Student: The target is translation initiation factor IF-1 from the Parcubacteria group, a small protein that helps bacteria begin protein synthesis.

Its sequence, possibly a single domain: MKPPFVPPYARQAQGPNKPGELSGVVTETLPNTMFRVDVGDKVILTYLSGKMRVHKIKVMIGDRVVLELDQYGERGRIVRRM

The starting minibinder, 93 residues long: PKEKERMVRELFEQAERFVRENPQYRDIRDALVAAGLRAKTFKEARGRMKDIMKRMAREKGLSEDKAFEGASPLIQAMELIFDMKEEEAAANQ

The two are predicted to dock like this:
């Protein structure tokens, strides 16, 4: 069914709302805007989306983030901070 | 806009610095750039680049995590390049 409308500014705080999105907690910061993210059953190596880079969004250990997995389910792209 | 263009330049410079410090990854970097620029969408570029990175790192006996470190600025740059192409197309309609 259709989800309720969420204004764009409220979506920046929301958890996963698309197929293929997960949420997890940042457990390690790495060079080149990479992060390890614990999604409950595993820790995924991720990188920050280009959009987040251009908007200067900072991600730190302990932040909850939403990410998209690659086609192998092995690595991810962080698309927003919760 | 101009911020995305500047970031793309910085990201390609970051990728070049990585290869300068890790020359064994230069062939992978070159293949990733070619695959990304040939794609029609960011999703296609990201998928092709992931396949190439995984295959070439395995073939060369190189760390996939280290290859991912070198590739991530290129993937970020491809996202912005395709965003700018989308914006330009919308503005022309």

Where is the site?

Tutor: It spans target strands carrying Met34, Leu45, Tyr47 and Arg77, a short helix around Gly50 to Val54, and loops including Asp70 to Arg75. The binder faces it with helices 1, 3 and 4. All structures here are computed rather than measured, so every binding effect is a prediction.

Student: Does F42L/D65S/E79A push affinity up or down?

Tutor: Far down, by prediction. In the starting binder, Phe42 rests against target Arg77, and Asp65 touches target Leu45 and pairs with Arg75. Binder Glu79 hydrogen-bonds to the backbone of target Gly50 and Lys51 and forms a salt bridge with Arg77. The mutant cannot be placed reliably. Removing two acids that face arginines plausibly hurts, but no single change can be blamed.

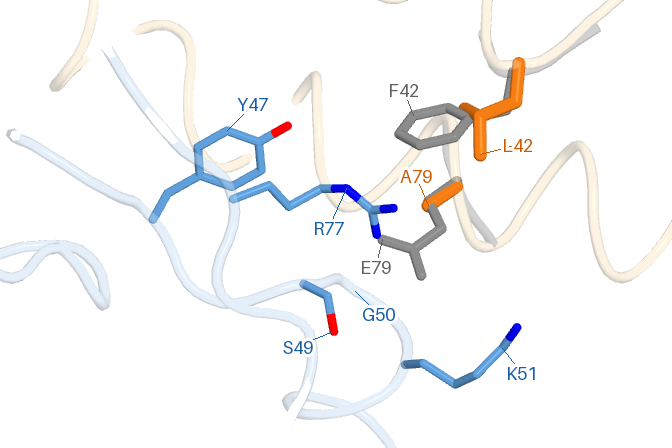
E79A and F42L, overlaid on the earlier pose near target Gly50, Lys51 and Arg77, with old side chains gray, new ones orange and target residues blue. In every panel, a dashed line is a polar contact in that particular model; the text goes by what most predictions agree on, which may be fewer bonds.

Student: What's the binding outcome of E3R?

Tutor: A large predicted reduction. Glu3, in binder helix 1, only grazes target Val54, whereas arginine hydrogen-bonds to that residue's backbone. The contacts don't explain the loss.

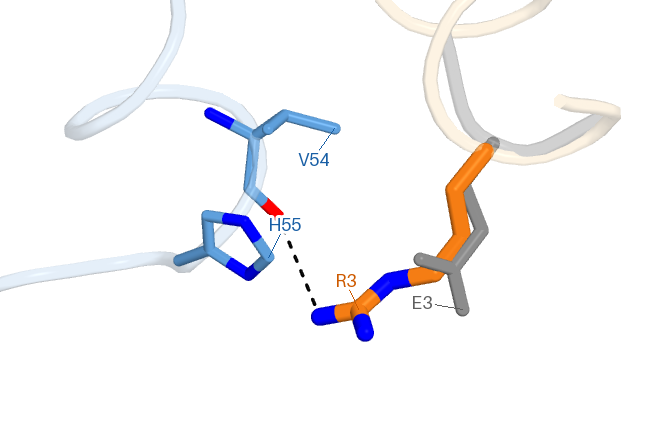
E3R beside target Val54 and His55.

Student: Does E64I weaken or strengthen the grip?

Tutor: It is predicted to weaken it greatly. Glu64, in binder helix 4, forms a salt bridge with target Arg75 while lying near the like-charged Glu74. Isoleucine merely brushes that arginine, and binder Phe68 loses contact with target Thr46. The salt bridge seems to be worth more than relief from the repulsion.

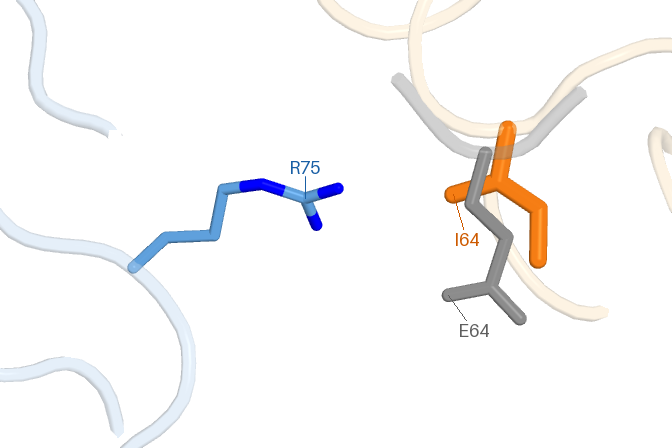
E64I beside target Arg75.

Student: Which way does F42K/R46S move affinity?

Tutor: Sharply down in the model. In binder helix 3, Phe42 lies against target Arg77 and Arg46 pairs with target Glu68. No dependable pose emerges for the mutant, but lysine would bring positive charge toward the target arginine, and serine cannot keep the salt bridge.

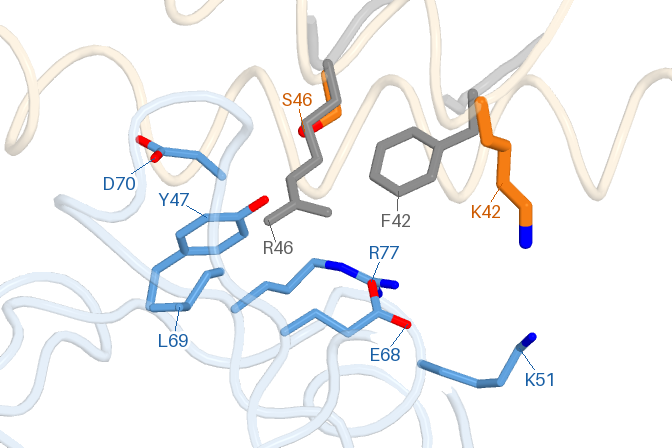
F42K/R46S, overlaid on the earlier pose near target Glu68 and Arg77.

Student: What does Q76A do to binding?

Tutor: It gives a predicted improvement, making this mutant the running best. Gln76, in binder helix 4, contacts target Tyr47 and Gly50 and hydrogen-bonds to Thr33, Arg53 and the Leu48 backbone. Alanine touches only target Arg53. Elsewhere, binder Leu11 now meets target Arg53, binder Arg46 meets target Arg77, and binder Glu69 gains a hydrogen bond to target Asn32. Perhaps the smaller side chain lets the surfaces settle differently.

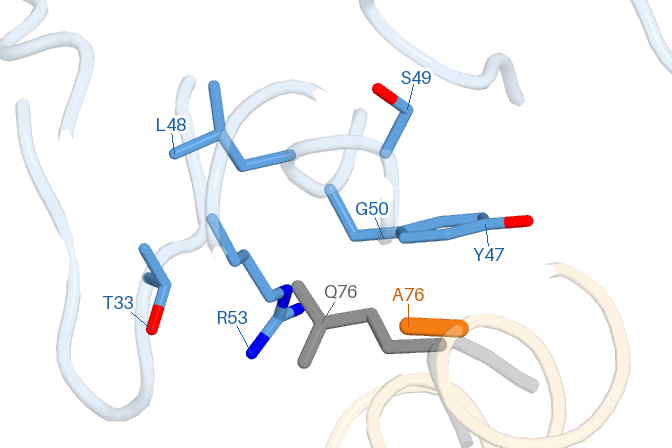
Q76A among target Thr33, Tyr47, Leu48 and Arg53.

Student: With Ala76 carried forward, is the grip weaker or stronger after Q14L/F68A?

Tutor: Much weaker, the prediction says, with no trustworthy placement. Binder Gln14 hydrogen-bonds to target Asn32, which leucine's side chain cannot do. Binder Phe68 lies across target Met34, Leu45, Thr46, Tyr47 and Arg75. Alanine would leave that largely hydrophobic patch uncovered, a likely cost, though the two changes aren't separated.

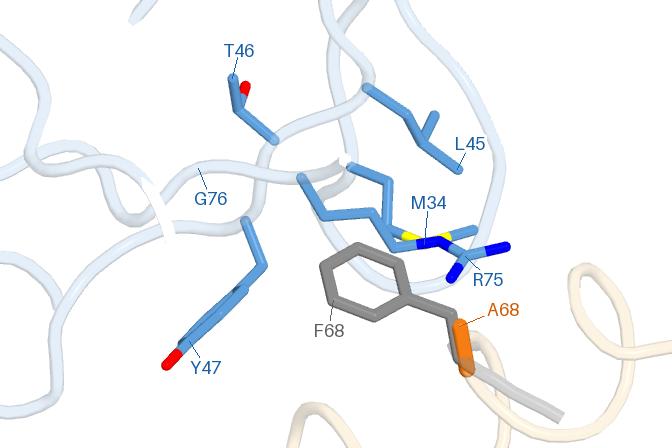
F68A against target Met34, Leu45, Tyr47 and Arg75.

Student: Does E79D raise or lower affinity?

Tutor: It lowers computed affinity steeply and leaves the pose uncertain. Aspartate keeps the charge but is one carbon shorter. Binder Glu79 probably needs its full length to reach both target Arg77 and the backbone of Gly50 and Lys51, at the start of the target helix, where exposed amide groups suit a carboxylate.

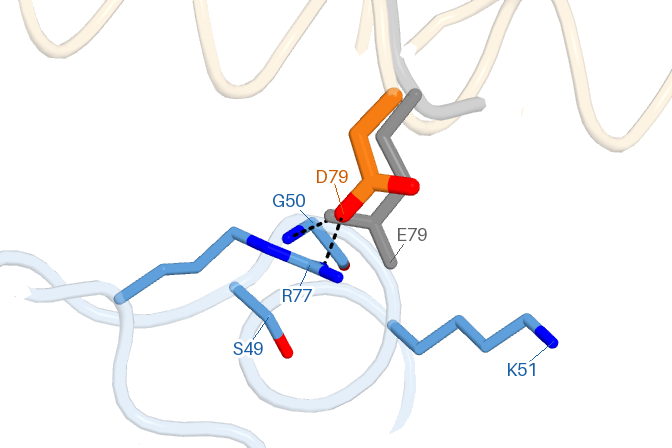
E79D near target Ser49, Gly50, Lys51 and Arg77.

Student: How does binding fare with F18L/K54F/E79L?

Tutor: A large reduction is expected. Binder Phe18 has no steady target contact, while binder Lys54 leans on target Tyr72 and pairs with Glu74. The mutant's contacts are unresolved, but phenylalanine cannot keep that salt bridge, and leucine cannot make the polar bonds of binder Glu79. Either loss could contribute.

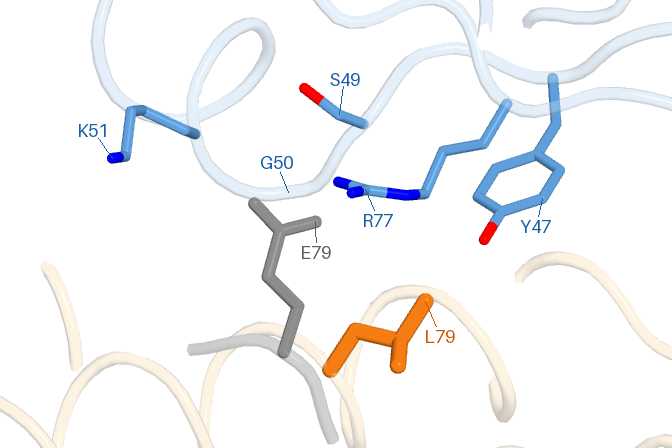
E79L, overlaid on the earlier pose near target Gly50, Lys51 and Arg77.

Student: Does K4W/D51W/E64Y loosen or tighten the hold?

Tutor: It loosens the modelled hold severely. In the running best, binder Lys4 touches target Val54, binder Asp51 hydrogen-bonds to target Gln71 and Tyr72, and binder Glu64 pairs with target Arg75. Three bulky aromatics may crowd the interface while sacrificing polar bonds, but there is no reliable pose to check.

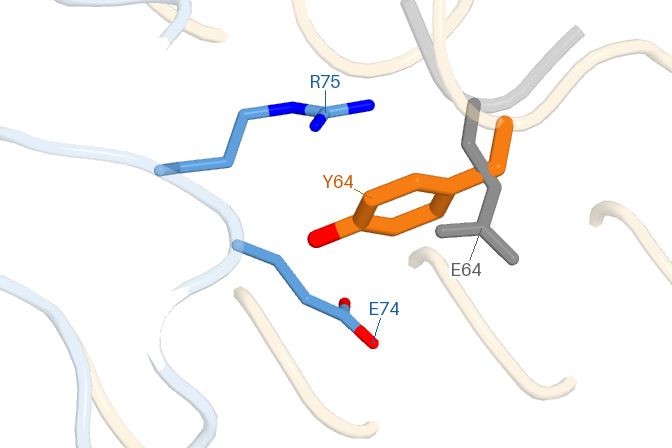
E64Y beside target Glu74 and Arg75.

Student: Is affinity up or down with D51R/A76R?

Tutor: Far down, as predicted without any convincing arrangement of the complex. Binder Asp51 bonds to target Gln71 and Tyr72, and arginine reverses its charge. Binder Ala76 sits against target Arg53, where another arginine could bring both crowding and repulsion.

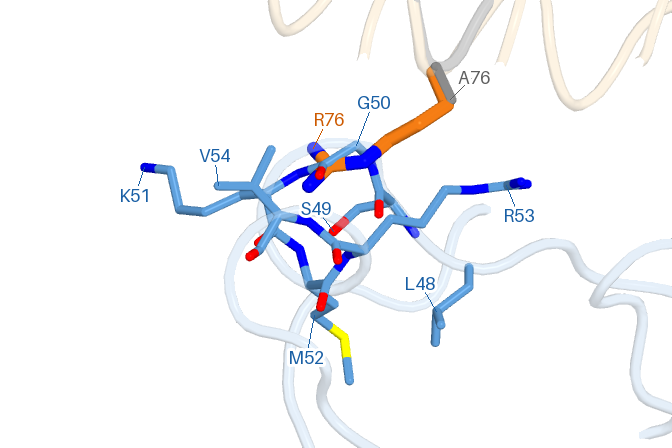
A76R, overlaid on the earlier pose near target Gly50 and Arg53.

Student: What's the outcome of F42Y/K50I/A76Q?

Tutor: An improvement in computed binding, and a new running best. Binder Tyr42 lies against target Arg77, as phenylalanine does. Binder Ile50 gives up lysine's salt bridge to target Asp70 but packs along Asp70, Gln71 and Tyr72. Restored binder Gln76 again bonds to target Arg53 and the Leu48 backbone. Broader packing on the loop may help, though the three changes share the credit.

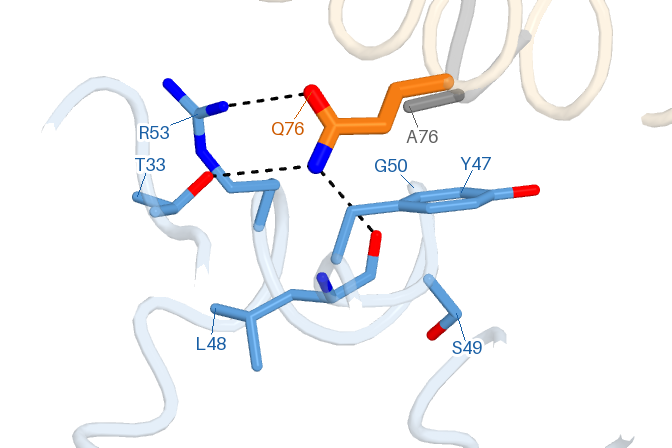
A76Q among target Tyr47, Leu48, Gly50 and Arg53.

Student: Building on those three, does D51Y/F68R/L80Y weaken or strengthen the grip?

Tutor: It weakens the predicted grip greatly, and the binder's position becomes unclear. Binder Asp51 bonds to target Gln71 and Tyr72, and binder Leu80 fits against target Gly50 and Val54, so tyrosines may be too bulky. Replacing binder Phe68 with arginine would also put charge on the hydrophobic patch beside target Arg75.

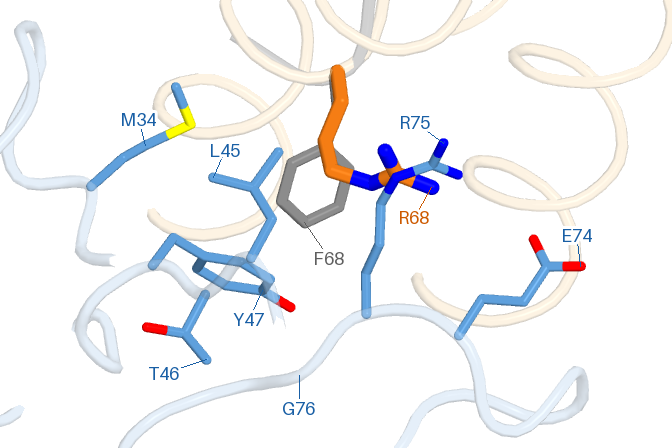
F68R, overlaid on the earlier pose near target Met34, Leu45, Tyr47 and Arg75.

Student: Where does L80F send affinity?

Tutor: A long way down, in the model. Phenylalanine touches target Gly50 and Val54 just as leucine does, but other contacts shift. Binder Tyr42 trades packing against target Arg77 for a hydrogen bond to Tyr47, and binder Ser72 reaches target Met34. Binder Gln14 loses its bond to target Arg53, and binder Phe68 leaves target Thr46. The larger ring may nudge the whole binder into a poorer fit.

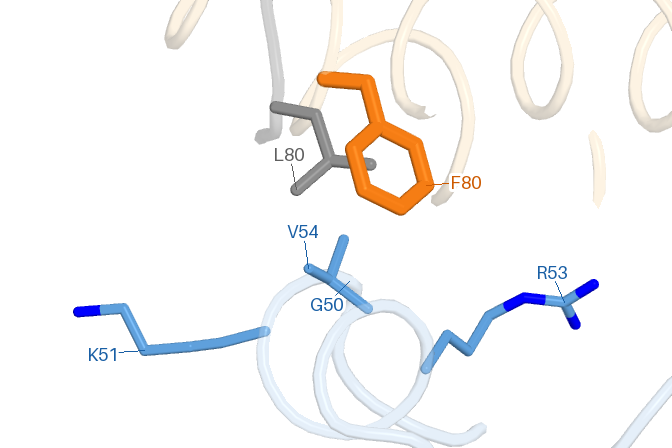
L80F beside target Gly50 and Val54.

Student: What happens to binding with Y42F/G47R?

Tutor: It is predicted to improve, and this mutant becomes the running best. Binder Phe42 stays against target Arg77. Binder Arg47 keeps glycine's backbone hydrogen bond to target Gln71 and adds packing there. Binder Arg46 regains contact with target Arg77 and the backbone of Glu68 and Leu69, although binder Asp51 loses its bond to target Gln71 and its packing against Tyr72. Replacing glycine may also steady helix 3, but neither change is tested alone.

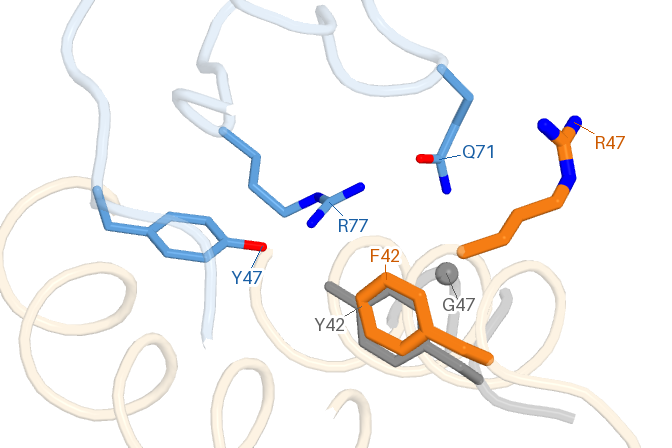
Y42F/G47R near target Tyr47, Gln71 and Arg77.

Student: From there, does K4R/R47I/F68Y make the grip weaker or stronger?

Tutor: Neither, the predicted grip is essentially unchanged, so the running best stays. Binder Arg4 still touches target Val54, and binder Ile47 keeps the contacts with target Gln71. Binder Tyr68 covers most of the same patch, losing target Thr46 but bonding to the Gly76 backbone, while binder Arg46 loses its regained contacts. These changes may each be tolerated, or their effects may cancel.

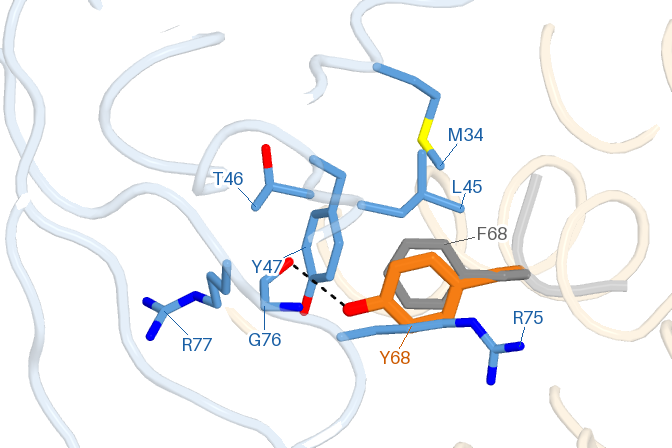
F68Y among target Met34, Leu45, Tyr47 and Gly76.

Student: Does R46K push affinity up or down?

Tutor: Neither direction, it seems from the model, and the binder keeps Arg46. Lysine preserves the salt bridge with target Glu68 but loses the bonds to the Glu68 and Leu69 backbone, and sits near the like-charged target Arg77 without packing against it. That suggests the charge pairing matters more than arginine's extra bonds.

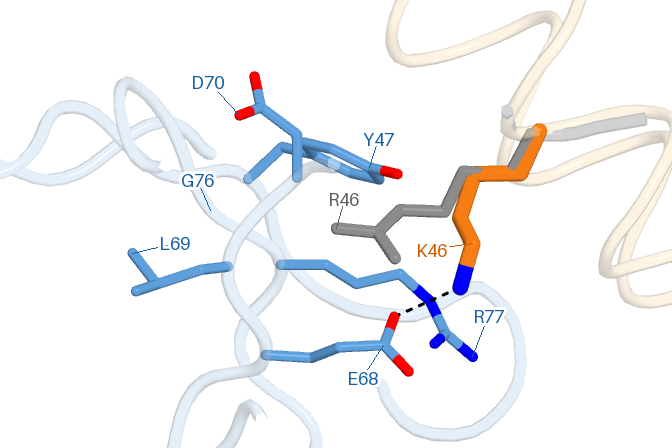
R46K near target Glu68, Leu69 and Arg77.

Student: What's the binding outcome of I50V/L80P?

Tutor: A large predicted reduction, with no settled pose. Valine offers less surface than binder Ile50 to the target loop at Asp70 to Tyr72. Proline replaces binder Leu80, which contacts target Gly50 and Val54, and may distort helix 4 because it cannot donate a backbone hydrogen bond.

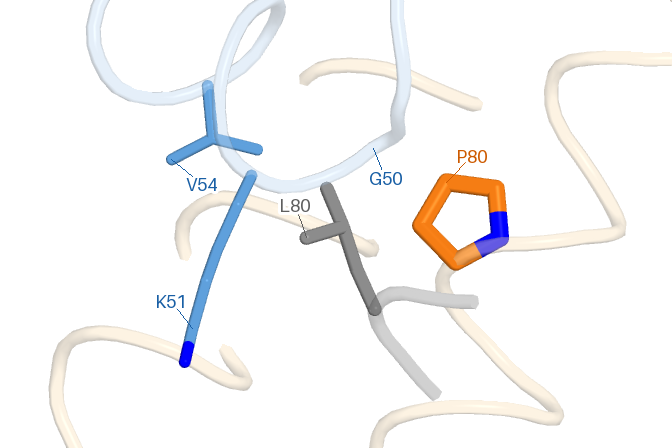
L80P near target Gly50, Lys51 and Val54.

Student: Which design is best overall?

Tutor: The one produced by Y42F/G47R. With binder positions 42 and 76 back at their original residues, it differs from the start only by G47R/K50I. It is predicted to bind far better than the start, and its interface is modelled with confidence.

Its sequence: PKEKERMVRELFEQAERFVRENPQYRDIRDALVAAGLRAKTFKEARRRMIDIMKRMAREKGLSEDKAFEGASPLIQAMELIFDMKEEEAAANQ

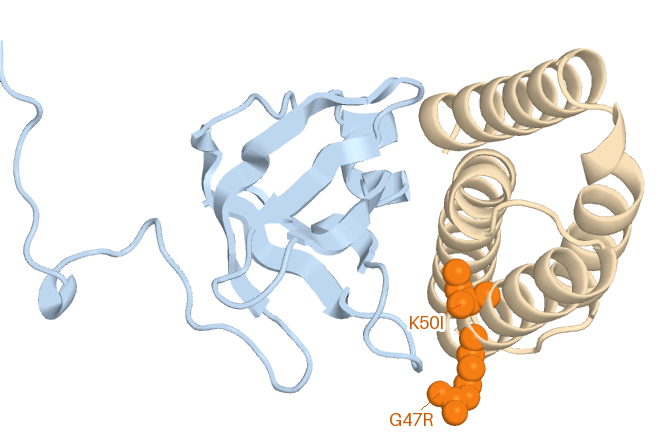
The final complex, with the target pale blue, the binder pale orange and the G47R/K50I side chains as orange spheres.

Student: So what does this target want from a binder?

Tutor: On binder helix 4, the predictions favor an aromatic ring at 68 over target Met34, Leu45 and Tyr47, glutamate at 64 for target Arg75, and glutamate at 79 to span target Arg77 and the Gly50 and Lys51 backbone. They favor leucine at 80 against the target helix. Position 76 is more forgiving, since both alanine and glutamine appear in improved mutants.

On binder helix 3, they favor phenylalanine or tyrosine at 42 against target Arg77 and a positive side chain at 46 for target Glu68. Binder Arg47 and Ile50 are favored as a pair along the target's Gln71 loop, with binder Asp51 and Lys54 retained as polar partners, though those two are never changed alone.

The predictions argue against shortening binder Glu79, putting isoleucine at 64, enlarging Leu80 to a ring or placing arginine at 3. Less directly, combined changes warn against losing the ring at 68, setting positive charges against the target's arginines and putting proline in helix 4.